A nanobody against a halobacterial FkbM domain protein

The target was a methyltransferase FkbM domain-containing protein from Halobacteria.

Target sequence: MNHRLYELYNRVIGIVQEQGVVELFKQSTHHLHNHYVAPKLPRTTANYNGIKVQAARYFDPYLSWRNKDLPNYESGIVSGLEEHVRPGDRIAIVGGGWGVTAVKAAQETGSTGEVIVYEGSIQEVKHVEDTIKKNDVQNRVEVIHSIVGPHISLRGKPGEASQISPEELPECDVLELDCEGSEIEILENLFIRPRAIVVETHGINGAPSSKVEDLLKNLSYSITSKQIADKGNTEMCIENDIYVLAAVQE

Starting nanobody, numbered sequentially along the chain: QVQLQESGGGLVQAGDSLRLSCAASGRTDHLRVAGWFRQAPGKEREFVAGINLKDGSTHYADFVKGRFTISRDNVKNTVYLQMNSLKPEDTAVYYCAAAQWKLISTEEERYDYWGQGTQVTVSS

All structures and binding effects described here came from computation, and none was measured.

The first candidate, L103E in the binder's CDR3, made a predicted interaction that lost strength against the starting design, the initial reference. L103 had rested against target T112 and E114, its backbone hydrogen-bonded to E114. The variant could not be placed reliably, perhaps because it set one carboxylate beside another.

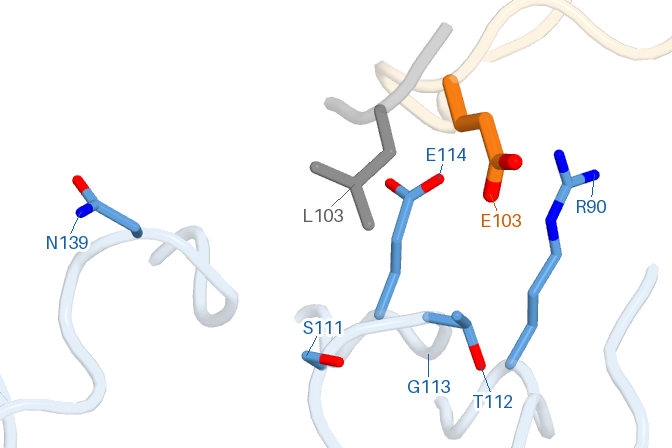
L103E near target T112 and E114, with the old side chain gray, the new one orange and target residues blue. Throughout, dashed lines are the polar contacts of just the one model drawn; the text follows the consensus of the predictions, so the two can differ.

The D112E candidate, also in CDR3, was predicted to leave the binder better able to bind. D112 had only grazed target E171, and the longer glutamate brushed P170 as well, while binder K102 lost a salt bridge to target E142. Extra reach may have helped, though such faint contacts explained little. This became the reference.

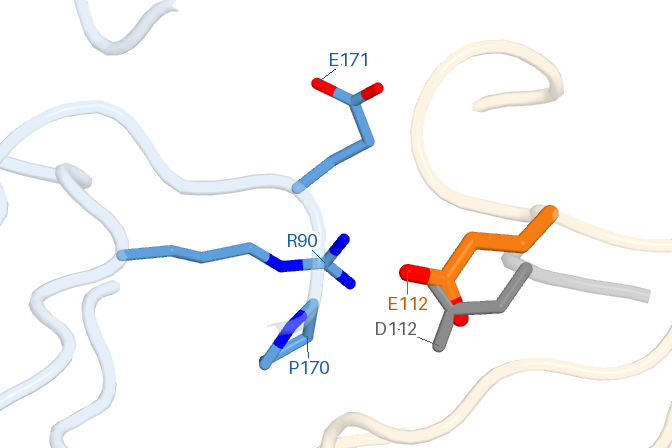
D112E near target P170 and E171.

What K102H produced in the model was essentially unaltered binding. The CDR3 lysine had touched target N139 and hydrogen-bonded to the backbones of Q138 and V141. Histidine kept only the bond from its own backbone to target E114, suggesting that the lysine's other contacts were dispensable. The reference kept K102.

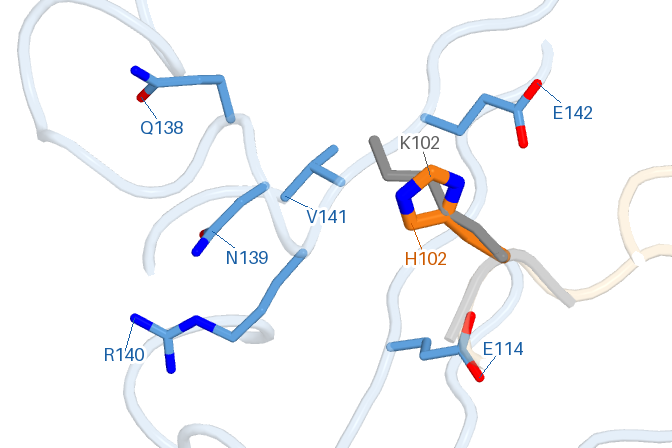
K102H beside target E114, Q138, N139 and V141.

Q100F, within CDR3, disfavored predicted binding. Q100 had lain against target P170, and with phenylalanine no dependable binding arrangement emerged. A rigid ring may have fitted this spot less well than a flexible, polar amide. The swap was dropped.

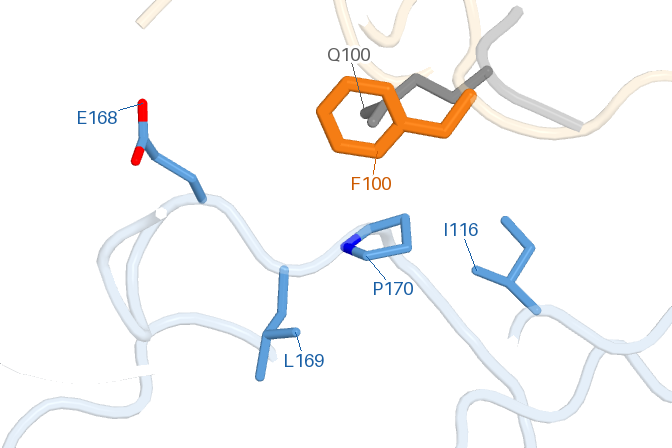
Q100F near target E168 and P170.

The R32F candidate, in CDR1, roughly kept the reference's computed strength. Phenylalanine still leaned on target E142 but gave up the arginine's salt bridge to it. Binder K102 regained its own bridge to E142, possibly compensating, and lost its bond to the target's V141 backbone. R32 stayed.

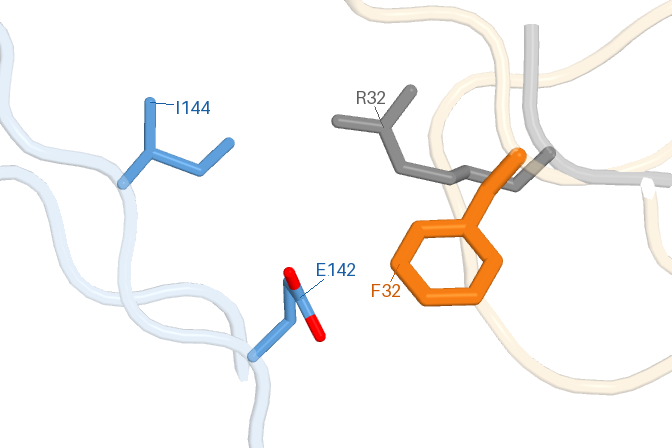
R32F beside target E142 and I144.

Together, K102Y and R110Y were expected to leave the binder far less able to bind. Besides K102's hydrogen bonds, these CDR3 swaps put at stake R110's salt bridge to target D173, its bond to the G88 backbone, and its packing and backbone bond with R90. The modelled placement became uncertain, and neither tyrosine could be blamed individually. Both were discarded.

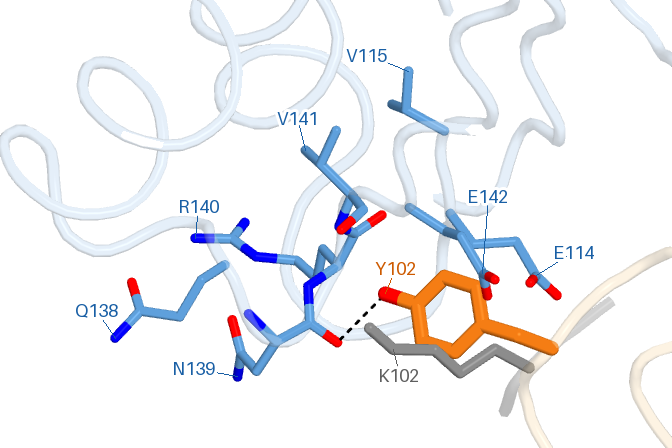
K102Y, one of the paired swaps, near target E114, Q138, N139 and V141.

What R110E produced was much weaker predicted binding, with no trustworthy model of the complex. Glutamate might have seemed suited to the positive target R90 nearby, but the arginine it replaced had paired with target D173. Turning that attraction into repulsion was a plausible cause, and the swap was rejected.

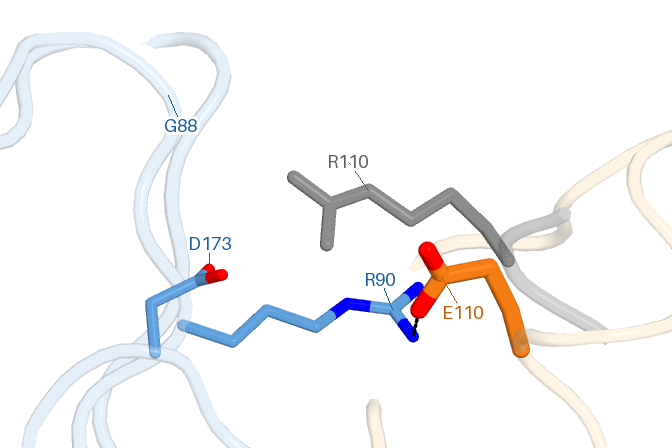
R110E beside target G88, R90 and D173.

W101R, in CDR3, strongly disfavored binding in the calculation. The tryptophan had nestled among target R90, I91, E114, V115, I116, P170 and C172 and hydrogen-bonded to the E171 backbone. Arginine left the docking unresolved, probably because a charged chain could not replace a broad ring in this largely nonpolar pocket. W101 stayed.

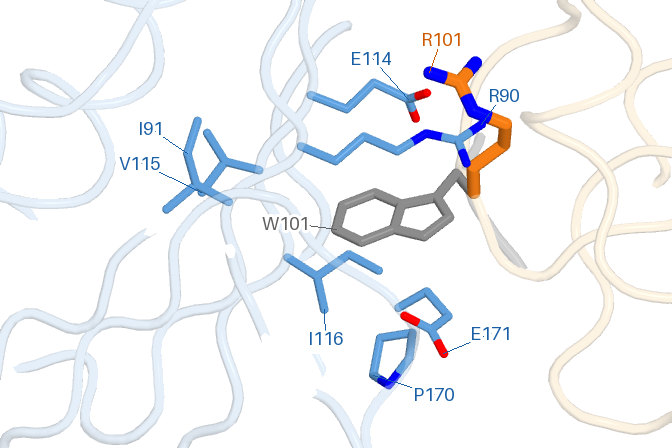
W101R among target R90, I91, V115, I116 and P170, with the variant laid onto the earlier design's pose.

The interaction predicted for R110N held about the strength of the reference. Asparagine lost the links to target D173 and G88 but still lay against R90 and hydrogen-bonded to it, without arginine's like charge. Binder Q100 traded target P170 for a bond to Y118, binder Y113 bonded to target E168, and binder K102 traded target V141 for a salt bridge to E142. These shifts may have offset the losses. The reference was unchanged.

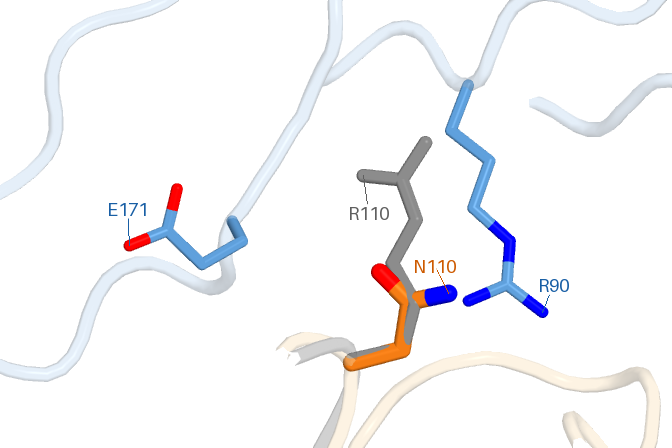
R110N near target R90 and E171, with the old binder laid onto the new pose.

The W101K candidate was predicted to leave the binder much less able to bind. As with arginine, no credible fit replaced the tryptophan's contacts around target I91, V115 and I116. This second result supported the inference that the pocket needed a large ring more than a positive charge, despite the glutamates around it. Lysine was not kept.

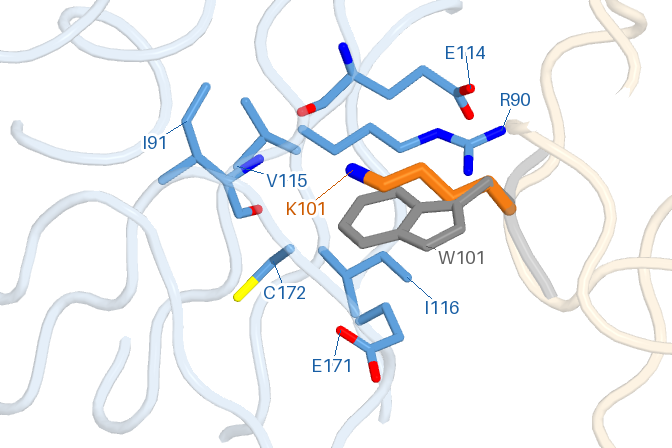
W101K among target I91, E114, V115 and I116, with the variant laid onto the earlier design's pose.

What L103F gave was weaker modelled binding. Leucine in the reference touched target E114 and bonded to it through the backbone, whereas the phenylalanine variant had no well-defined position on the target. An aromatic ring may have been awkward against this polar edge, and it was set aside.

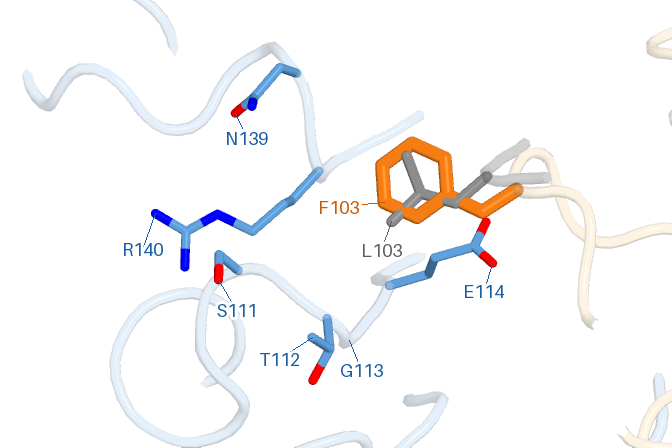
L103F near target T112, E114 and N139.

Combining R32W with L103V heavily disfavored predicted binding. The original residues had held target E142 and E114 respectively, and the variant could not be docked with confidence. Tryptophan's bulk or valine's branching close to the backbone could have been responsible, but neither was tried alone. Neither was retained.

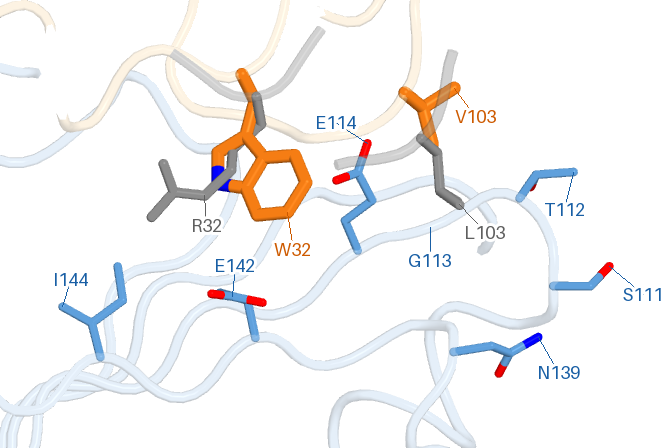
R32W and L103V, with target T112, E114, E142 and I144.

With V33T and L103R, the computed interaction gained greatly over the reference. Position 33, in CDR1, made no lasting target contact before or after. R103 kept the backbone bond to target E114 and lay along both T112 and E114. Binder W101 added contact with target E171, while binder K102 lost its bonds to target Q138 and V141. A long, positive side chain plausibly suited this acidic edge, although no salt bridge appeared, and T33 could have helped indirectly by shaping its loop. The credit belonged to the pair, and both entered the reference.

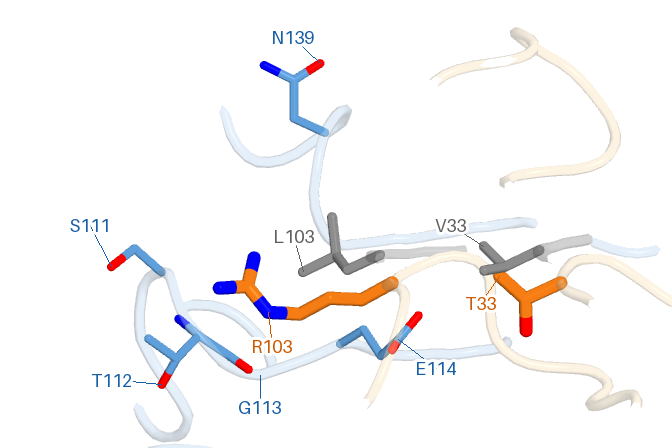
L103R and V33T, with target S111, T112 and E114.

The H30L candidate, in CDR1, was expected to make the binder better able to bind. Histidine had made no consistent contact, whereas leucine settled against target I164 and E168. Covering the isoleucine and the glutamate's carbon chain probably added useful nonpolar contact. Binder R103 also gained a hydrogen bond to the target's S111 backbone. L30 was carried forward.

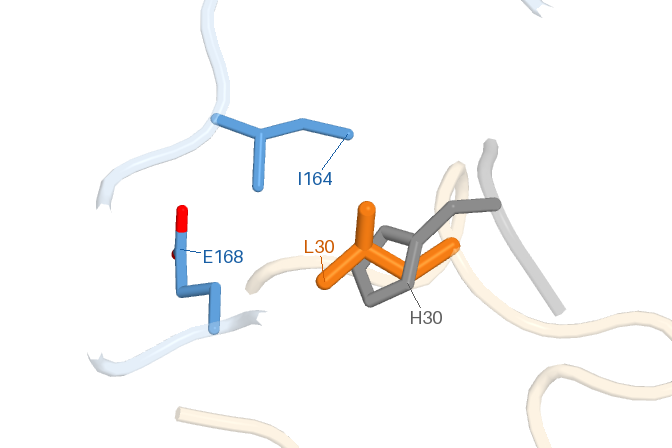
H30L beside target I164 and E168.

What R27E and R32P produced together was far weaker predicted binding. These CDR1 swaps removed salt bridges to target E168 and E142 respectively, though E27 still bonded to the target's Q163 backbone and P32 still touched E142. Binder L30 lost target E168, Q100 lost P170, and W101 lost its bond to E171. New links, including a salt bridge from binder K54 to target E142, evidently fell short. Charge repulsion at E168 and a proline-constrained loop were both possible causes, and the pair was dropped.

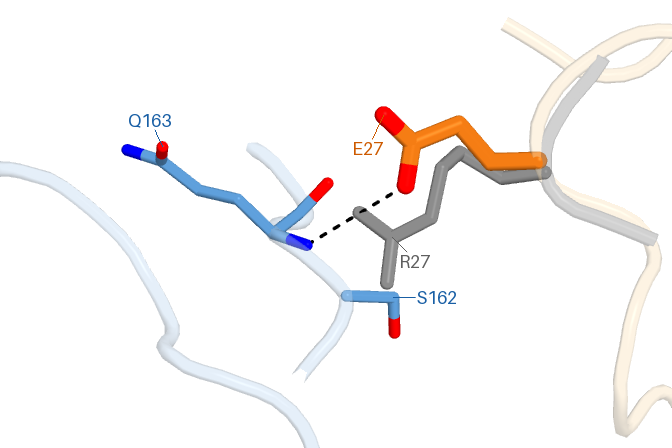
R27E, one of the paired swaps, near target S162 and Q163, with the old binder laid onto the new pose.

R110S disfavored binding in the model. Serine preserved the backbone bond to target R90 but lost both the packing against it and the salt bridge to D173. Since asparagine had been tolerated without that bridge, albeit in an earlier reference, serine may simply have been too small to stay against R90. R110 remained.

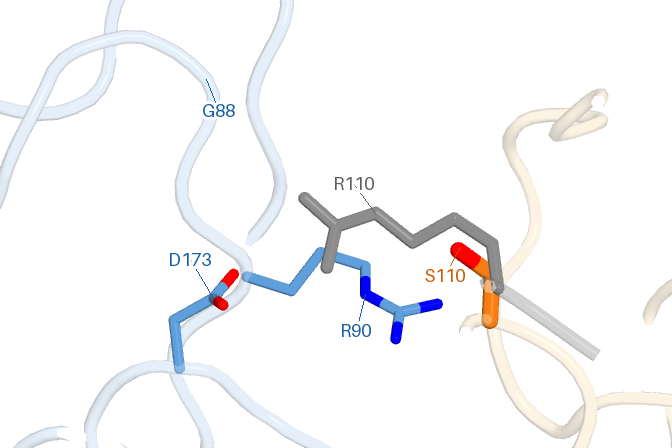
R110S near target G88, R90 and D173.

The candidate pairing R110S with E112R lost predicted strength against the reference. S110 scarcely reached target R90. E112 had by then settled against target P170 and E171, bonding to the E171 backbone; R112 still touched E171 but bonded instead to the backbones of target E167 and L169. R110S alone had also lost ground, so E112R offered no rescue, and its own effect remained unclear. Neither swap was kept.

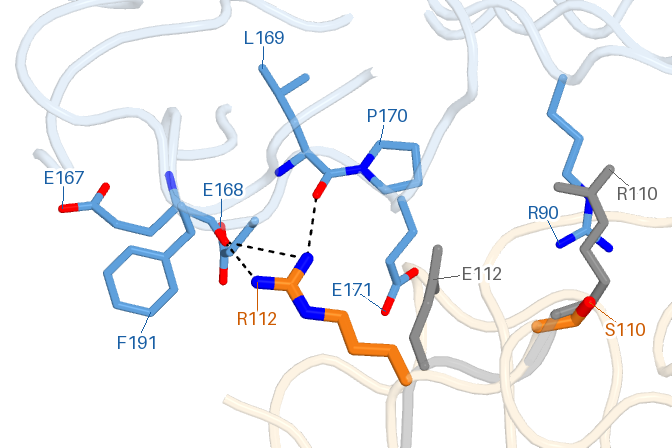
R110S and E112R, with target R90, E167, L169, P170 and E171.

The best design overall carried H30L, V33T, L103R and D112E. It was predicted to bind far better than the start, and its interface was modelled with confidence.

Final sequence: QVQLQESGGGLVQAGDSLRLSCAASGRTDLLRTAGWFRQAPGKEREFVAGINLKDGSTHYADFVKGRFTISRDNVKNTVYLQMNSLKPEDTAVYYCAAAQWKRISTEEERYEYWGQGTQVTVSS

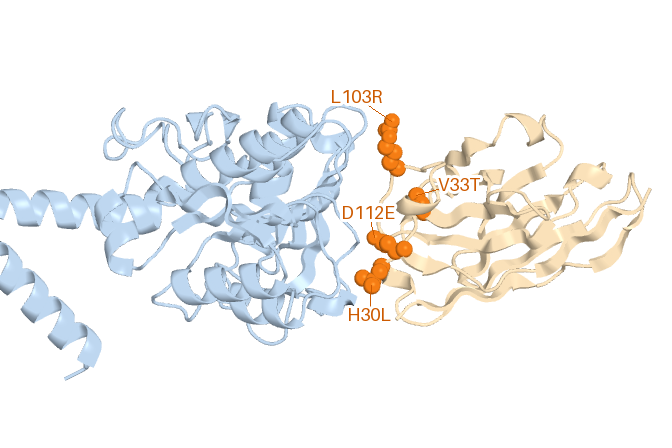
The whole final complex, with the target pale blue, the binder pale orange and the side chains that differ from the start as orange spheres.

For this target, the predictions favored an interface built around binder W101, its ring filling the pocket lined by target I91, A92, V115, I116, P170 and C172. Beside it, the backbones of binder residues 102 and 103 bonded to target E114. The models favored arginine at 103, seen only together with T33, and glutamate over aspartate at 112, by target P170 and E171. Position 110 appeared to need a polar side chain large enough to lie against target R90, with arginine also pairing with D173. In CDR1, leucine at 30 was favored against target I164, alongside R27 bridging to target E168. Binder positions 32 and 102 were more forgiving, accepting phenylalanine and histidine respectively.

The predictions argued against arginine or lysine at binder position 101, glutamate at 103 or 110, phenylalanine at 100 or 103, and serine at 110. They also strongly disfavored K102Y with R110Y, R32W with L103V, and R27E with R32P, though only as pairs.